Biochemist: An arginine on one of the target's helices faces this nanobody, offering both a positive charge and a long stem to pack against. The target is an AsnC/Lrp-type transcription regulator from Streptomyces albiflavescens.

Target sequence: MRQLEEAGVIRGYRELIDPATVGRSLRVFAGVRLMRHTRANVVAFERGVTQLPEVVACHHITGNFAYLLQVEVADLPAYEDFHANQLASLPGVATVTSYVTMKTLSADPT

Starting nanobody: QVQLVESGGGLVQAGGSLRLSCAASGSISSNDIMGWYRQAPGKQRELVAAIFDEHETDYADSVKGRFTLSRDNAKNTVYLQMNSLKPEDTAVYYCNVFRGTSYWGQGTQVTVSS

This is the structural model for those sequences.
């Protein structure tokens, strides 16, 4: 994807895809544990997660989880459906722990 | 929707071989992640082998060198050739396809006797 500039330069195609974010009103952070920490599980999971547009970021992290996902959906019912049918079904996944955002305090850009 | 039918399981002596087949209903695309999982009694299910895109395969360390995963796109079928079988390979083997969500077969029992 080419970089978009806010200084009045508008890319027509991307504007048609719904720049409105009503369908992204709920942000959930999901911690994912894999069945085993093997290359097969890592590759399968990472390939699977790229098929899920609701996952706007996927970070391989240290600590209790192998991955931290940033998920954006419309509301809790949409998250319930996404979690049950897609997120928990990702290849290699053992558990998913969800942290629903109640309030975002930072306004720092980037 | 994808329906999966496994076959080829059974009882075999240690050191023997089995070939598992998983036939998928409908077309399987190159973006589908296909593979085999297994679950032994009292253990968690584990990934045995997976095929990504057309060529990339990966295996659990415990089966590497003994199991070979292959794909026949014309028949929408994935095969798991299991050689040099050991009693610890005894499990129910499940075929899986991930396409935005997981589709599972019913499982086929593999029992390896010593």
């Amino acid at each position: 994807m080419r970089q978009l500039e806010e200084a009045g330069v508008i890319r027509g195609y991307r504007e048609l895809i719904d720049p409105a974010t009503v369908g992204r009103s709920l942000r959930v952070f999901a911690g994912v544990r894999l069945m085993r920490h093997t290359r097969a599980n890592v590759v399968a999971f990472e390939r699977g997660v790229t098929q899920l547009p609701e996952v706007v970021a996927c970070h391989h992290i240290t600590g209790n989880f192998a991955y931290l996902l940033q998920v954006e959906v419309a509301d809790l019912p949409a998250y319930e459906d996404f979690h049950a049918n897609q997120l928990a079904s990702l290849p290699g996944v053992a558990t998913v722990t969800s942290y629903v955002t109640m309030k975002t305090l930072s306004a720092d850009p980037t | 929707q994808v329906q999966l039918v496994e076959s080829g399981g059974g009882l075999v002596q240690a050191g023997g071989s089995l070939r598992l087949s998983c036939a998928a209903s409908g077309s399987i695309s190159s973006n589908d992640i296909m593979g085999w999982y297994r679950q032994a009694p009292g253990k968690q299910r584990e990934l045995v082998a997976a095929i990504f895109d057309e060529h990339e395969t990966d295996y659990a360390d415990s089966v590497k060198g003994r199991f070979t995963l292959s794909r026949d796109n014309a028949k929408n079928t994935v095969y798991l050739q299991m050689n040099s079988l050991k009693p610890e390979d005894t499990a129910v083997y499940y075929c899986n396809v991930f396409r935005g969500t997981s589709y599972w077969g019913q499982g086929t029992q593999v029992t390896v006797s010593s």

Structural biologist: That is target Arg47, numbering each chain sequentially. All structures and binding changes here are computed, not measured. Substitutions are in the binder, and the partners they touch are the target's. Each mutant is compared with the template, the best design so far.

Biochemist: Binder Phe52 in CDR2 packs against target Val43, Ala44 and Arg47, and Phe98 in CDR3 against Gly48, Gln51, Ser89, Leu90 and Pro91. Can I order Phe52 to Ile with Phe98 to Ser without losing binding?

Structural biologist: No, predicted binding drops sharply, and no reliable pose emerges. Removing both rings probably leaves too little nonpolar surface to bury.

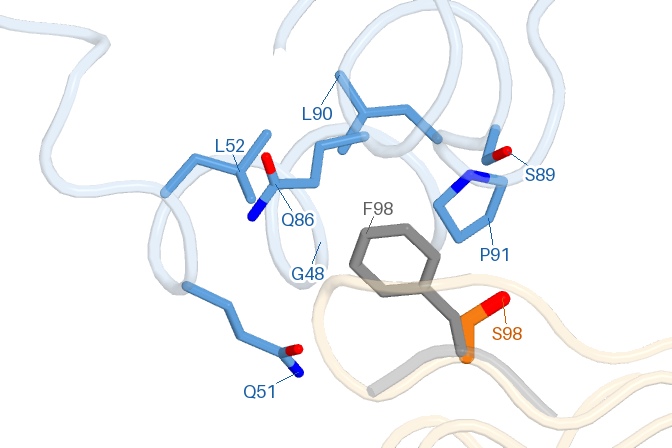
Phe98 to Ser overlaid on the template's pose near target Gln51, Leu90 and Pro91, with the old side chain gray, the new one orange and target residues blue. Each close-up shows one of several predicted models, with close polar atoms joined by dashes; only those that persist from model to model count as bonds in the text.

Biochemist: Asn31 in CDR1 hydrogen-bonds through its backbone to target Gln51, and Ser102 in CDR3 bonds to the backbone of Ser89. True or false: Asn31 to Ser with Ser102 to Ala weakens binding.

Structural biologist: True, it is predicted to weaken, and the pose is uncertain. Alanine lacks the hydroxyl for that Ser89 bond, a plausible cause, though Ser31 may contribute.

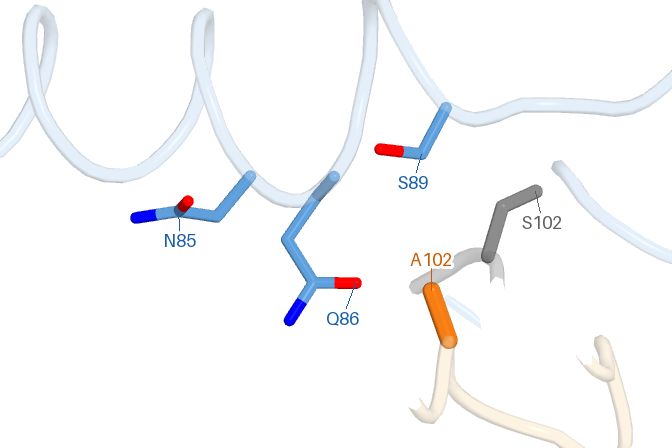
Ser102 to Ala near target Asn85, Gln86 and Ser89.

Biochemist: Characterise Phe98 to Thr with Ser102 to Tyr, which alters both contacts with target Ser89.

Structural biologist: Severely impaired binding is predicted, without a dependable pose. Threonine probably cannot fill the ring's space, while tyrosine may be too large beside the target backbone.

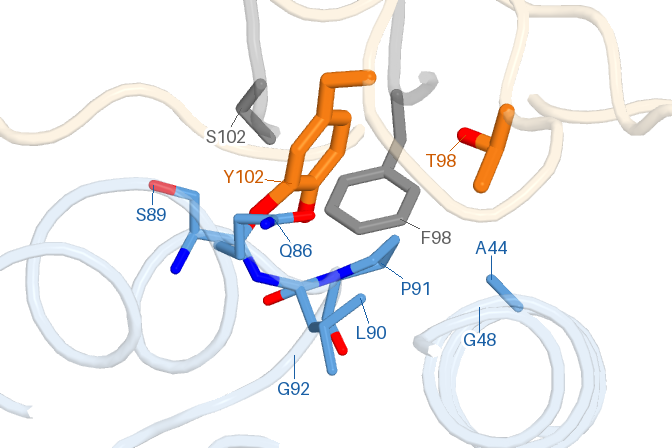
Phe98 to Thr and Ser102 to Tyr near target Gly48, Ser89 and Pro91.

Biochemist: Ile33 in CDR1 rests on target Arg47 and Pro91, and Asp53 in CDR2 forms a salt bridge with that arginine. Does Ile33 to Met with Asp53 to Gln weaken or strengthen binding?

Structural biologist: It weakens it greatly in the prediction, leaving the placement unresolved. Glutamine has no charge to offer Arg47, and flexible methionine may pack less snugly.

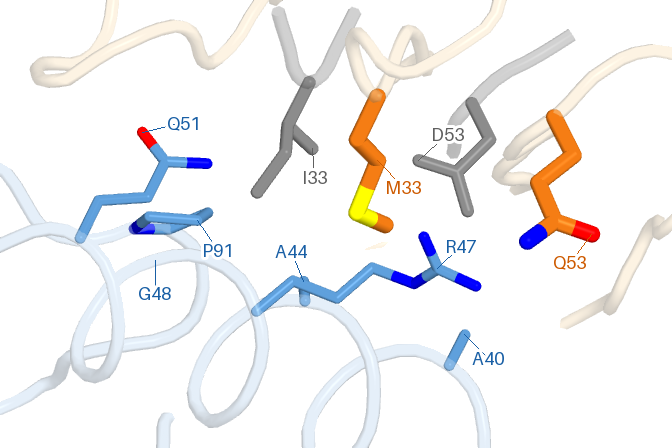
Ile33 to Met and Asp53 to Gln near target Arg47 and Pro91.

Biochemist: Thr57 in CDR2 only grazes target Arg39. Would Thr57 to Asn, with Phe98 to Ser in the Leu90 and Pro91 patch, outcompete the template?

Structural biologist: No, it is expected to lose badly, and has no convincing pose. Since Thr57 is peripheral, the missing ring is the likelier cause.

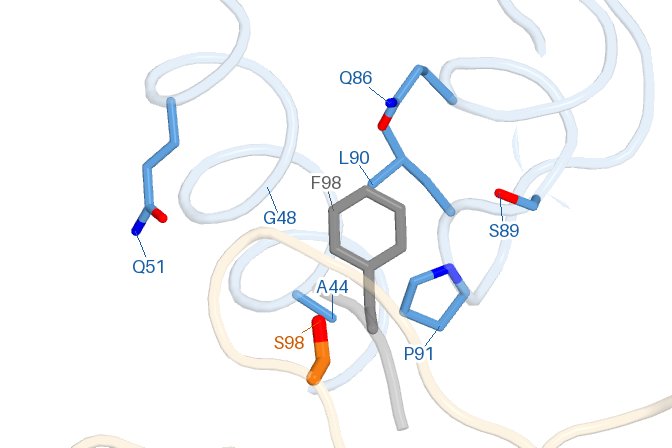
Phe98 to Ser near target Gly48, Leu90 and Pro91.

Biochemist: Thr101 in CDR3 hydrogen-bonds to the backbone of target Asn85. Can I safely order Thr101 to Leu with Phe98 to His, keeping a ring against Pro91?

Structural biologist: No, modelled binding falls steeply, and the docking is unreliable. Histidine is smaller and more polar, perhaps a poor match for this patch. Leucine also cannot make threonine's bond.

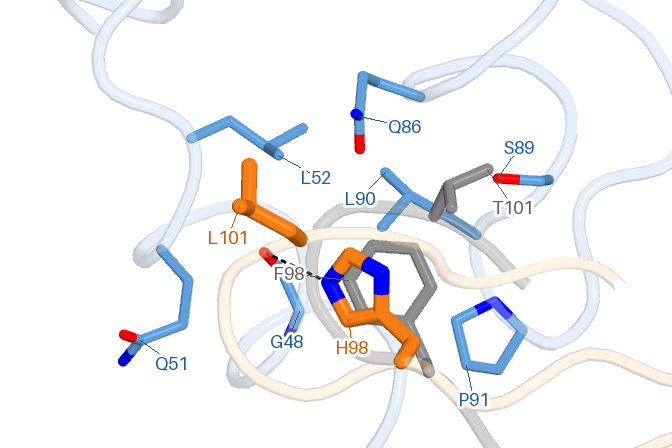
Phe98 to His and Thr101 to Leu near target Gln86, Leu90 and Pro91.

Biochemist: True or false: Thr101 to Gly with Ser102 to Ala, at the bonds to target Asn85 and Ser89, makes a weaker binder.

Structural biologist: True, much weaker by prediction, with no settled pose. Both hydroxyls are gone, and glycine may loosen the loop.

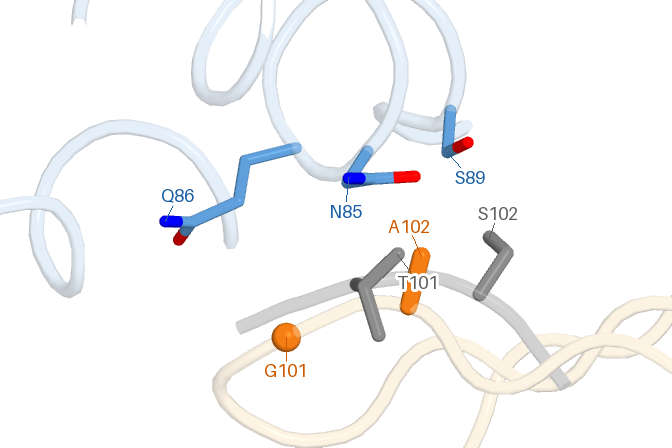
Thr101 to Gly and Ser102 to Ala near target Asn85, Gln86 and Ser89.

Biochemist: Asp58 in CDR2 touches target Ala40 and forms a salt bridge with Arg39. Characterise Asp58 to Val with Thr101 to Arg, at the Asn85 bond.

Structural biologist: Greatly improved binding is predicted, so this becomes the template. Val58 packs against Ala40 and Val43, and Arg101 against Asn85 and Gln86. Threonine's bond disappears, as do the bridges to Arg39 from binder Asp58 and Glu56. Nonpolar packing on the helix may be worth more than exposed charge pairs, but either substitution could supply the gain.

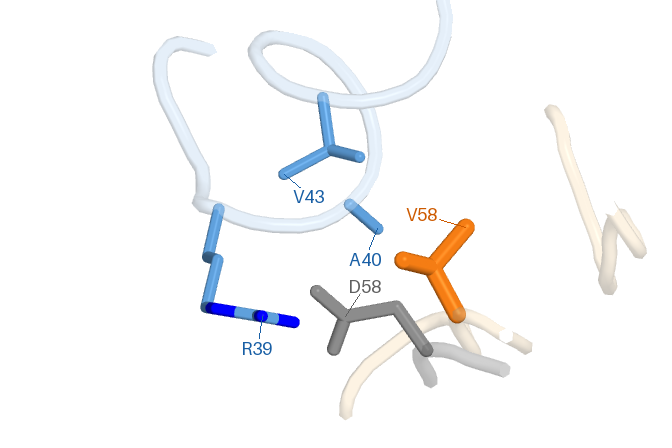
Asp58 to Val near target Arg39, Ala40 and Val43.

Biochemist: Tyr59 just brushes target Ala40, and Arg101 now lies against Asn85 and Gln86. Does Tyr59 to His with Arg101 to Lys weaken or strengthen binding?

Structural biologist: Neither; predicted binding is about the same, and the template stays. His59 remains marginal, and Lys101 packs only against Gln86. Either long, positive side chain seems acceptable there.

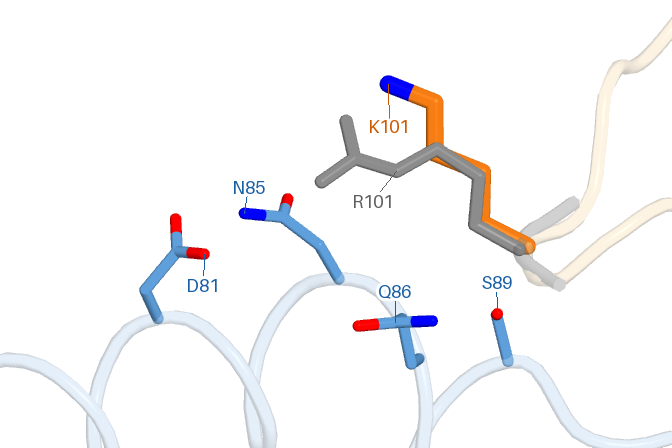
Arg101 to Lys near target Asn85 and Gln86.

Biochemist: Ile33 and Phe98 both lean on target Pro91. Would Ile33 to Leu with Phe98 to Tyr outcompete the template?

Structural biologist: No, it is predicted to fall far behind, with no trustworthy pose. Different branching or an added hydroxyl may be enough to spoil a close fit.

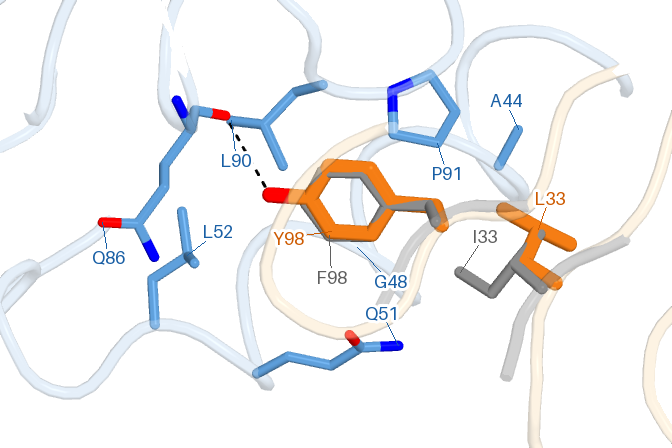
Ile33 to Leu and Phe98 to Tyr near target Gly48, Leu90 and Pro91.

Biochemist: Can I order Ile33 to Leu with Asp53 to Trp, both at contacts with target Arg47, without worry?

Structural biologist: No, expect a large loss. The model cannot place it reliably. Tryptophan replaces the salt bridge with bulk, although leucine may share the blame.

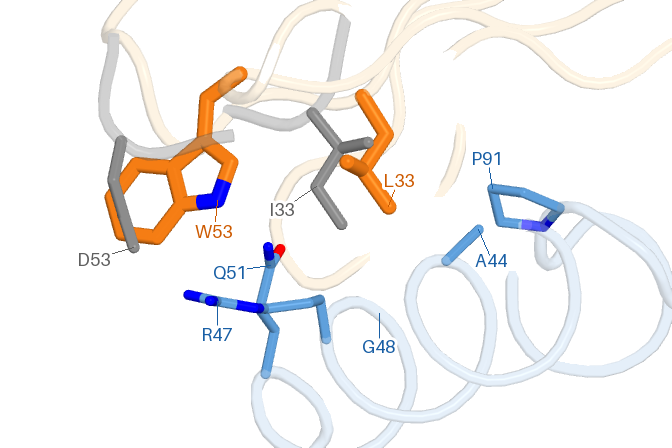
Ile33 to Leu and Asp53 to Trp near target Arg47 and Pro91.

Biochemist: Gly100 in CDR3 makes backbone hydrogen bonds to target Gln51 and Gln86. True or false: Gly100 to Pro with Ile33 to Val, beside Arg47 and Pro91, weakens binding.

Structural biologist: True, predicted binding is far weaker, and the pose changes. Val33 keeps Pro91 but loses Arg47, and Pro100 merely packs against Gln51. Proline lacks an amide hydrogen and restricts the backbone, which could explain the lost bonds.

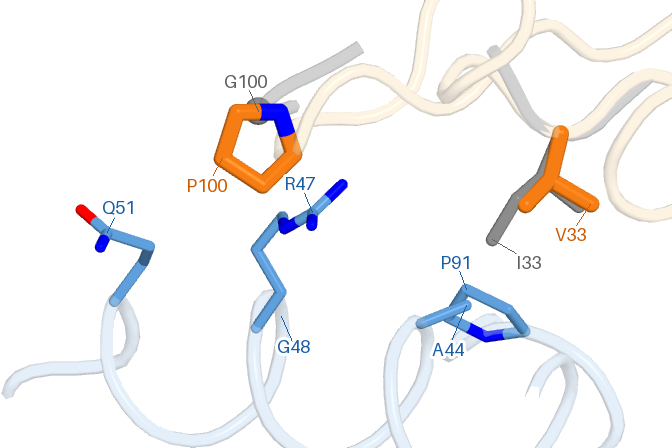
Ile33 to Val and Gly100 to Pro near target Arg47, Gln51 and Pro91, with the template laid onto the mutant's pose.

Biochemist: Ile28 and Met34 in CDR1 make no lasting contact with the target. Characterise Ile28 to Leu with Met34 to Leu.

Structural biologist: Improved binding is predicted, making this the new template. Neither leucine steadily touches the target, while binder Phe52 loses Ala44 and Glu56 loses its bridge to Arg47. The contacts do not explain the gain; better packing within the nanobody is only a guess.

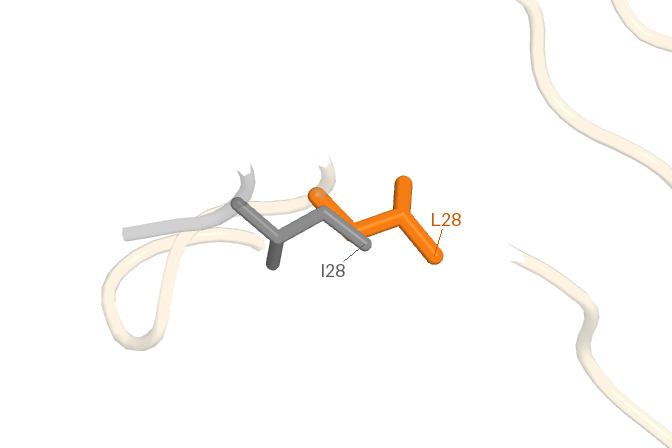
Ile28 to Leu, with no target residue close enough to draw.

Biochemist: In this template Asn31 hydrogen-bonds to target Arg47 as well as Gln51, and Val58 sits against Ala40 and Val43. Does Asn31 to Lys with Val58 to Pro weaken or strengthen binding?

Structural biologist: It weakens predicted binding. Pro58 keeps valine's partners, and binder Glu56 regains its Arg39 bridge. Lys31 keeps the backbone bond to Gln51 but loses Arg47, whose charge may repel it. Proline could also strain the strand.

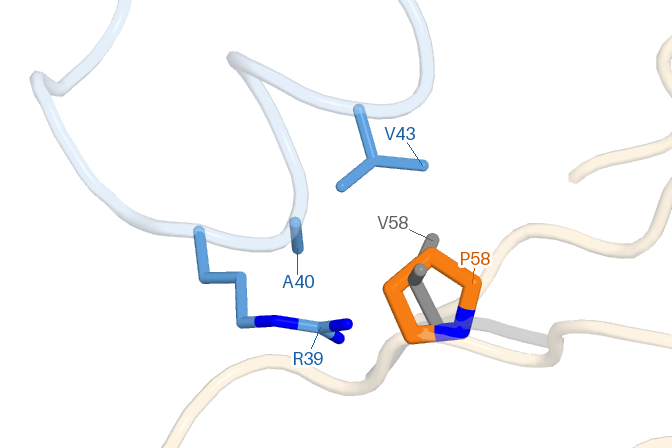
Val58 to Pro near target Arg39, Ala40 and Val43.

Biochemist: Asn31 and Phe98 both contact target Gln51. Would Asn31 to His with Phe98 to His outcompete the template?

Structural biologist: No, it is expected to lose heavily, with no credible pose. His98 may again be too polar, and His31 may miss the Arg47 bond.

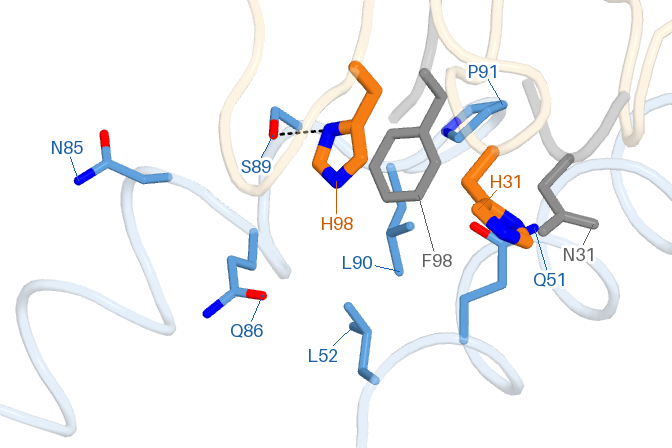
Asn31 to His and Phe98 to His near target Gln51, Leu90 and Pro91.

Biochemist: Phe52 now covers target Val43 and Arg47, and Gly100 bonds to Gln51. Can I order Phe52 to Ser with Gly100 to Gln and keep binding?

Structural biologist: No, computed binding drops a long way, and the pose is undetermined. Serine probably leaves the helix uncovered, and the loop may need glycine's small size or flexibility.

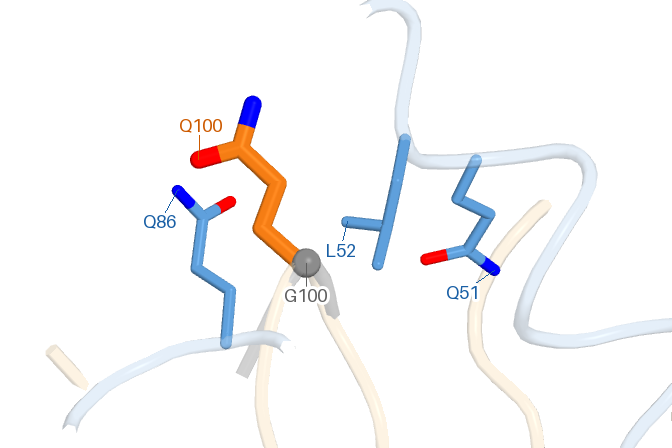
Gly100 to Gln overlaid on the template's pose near target Gln51, Leu52 and Gln86.

Biochemist: Ser102 packs against target Ser89 and bonds to it through both side chain and backbone. True or false: Ser102 to Leu with Phe98 to Tyr, at the Pro91 patch, weakens binding.

Structural biologist: True, a large loss is predicted, and no pose is convincing. Leucine removes a bonding hydroxyl, while tyrosine adds one where it may not fit.

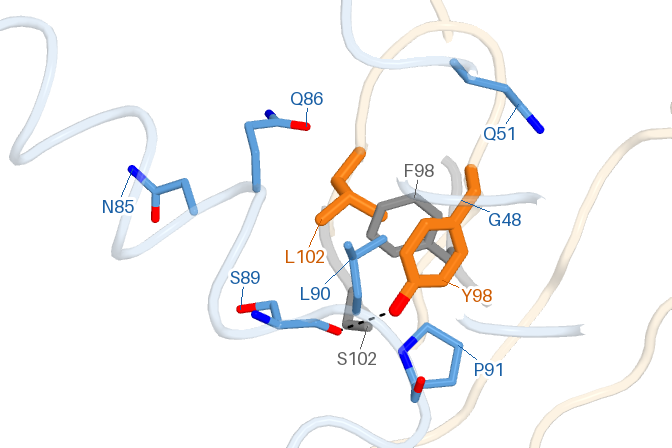
Phe98 to Tyr and Ser102 to Leu near target Gln51, Ser89 and Pro91.

Biochemist: Which design comes out best?

Structural biologist: The one carrying Ile28 to Leu, Met34 to Leu, Asp58 to Val and Thr101 to Arg. It is predicted to bind far better than the start, with a confidently modelled interface.

Final sequence: QVQLVESGGGLVQAGGSLRLSCAASGSLSSNDILGWYRQAPGKQRELVAAIFDEHETVYADSVKGRFTLSRDNAKNTVYLQMNSLKPEDTAVYYCNVFRGRSYWGQGTQVTVSS

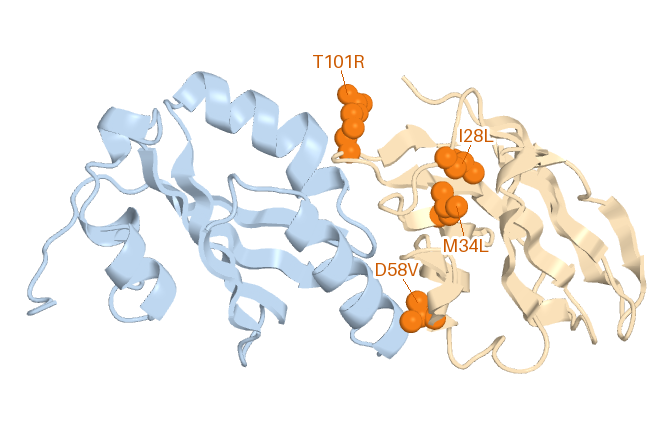
The final complex, with the target pale blue, the binder pale orange and the substituted side chains as orange spheres.

Biochemist: So what does this target want from a binder?

Structural biologist: The predictions favor a closely fitted nonpolar core: binder Phe98 across target Gly48, Leu90 and Pro91, Ile33 on Arg47 and Pro91, and Phe52 on Val43 and Arg47. Framework Tyr37 and Leu47 extend it to target Met35 and Ala40. Around that core, they favor Asp53 and Asn31 meeting target Arg47, Gly100 beside Gln51, and Ser102's small hydroxyl at Ser89.

At the edges, they favor Val58 on the helix together with a long, positive side chain at binder position 101, plus leucines at 28 and 34. Salt bridges to target Arg39 appear dispensable. Substitutions always come in pairs, so individual roles remain inferences, but the predictions argue against shrinking the phenylalanines, making Phe98 more polar, reshaping Ile33, removing Asp53's charge, or replacing Asn31, Gly100 or Ser102.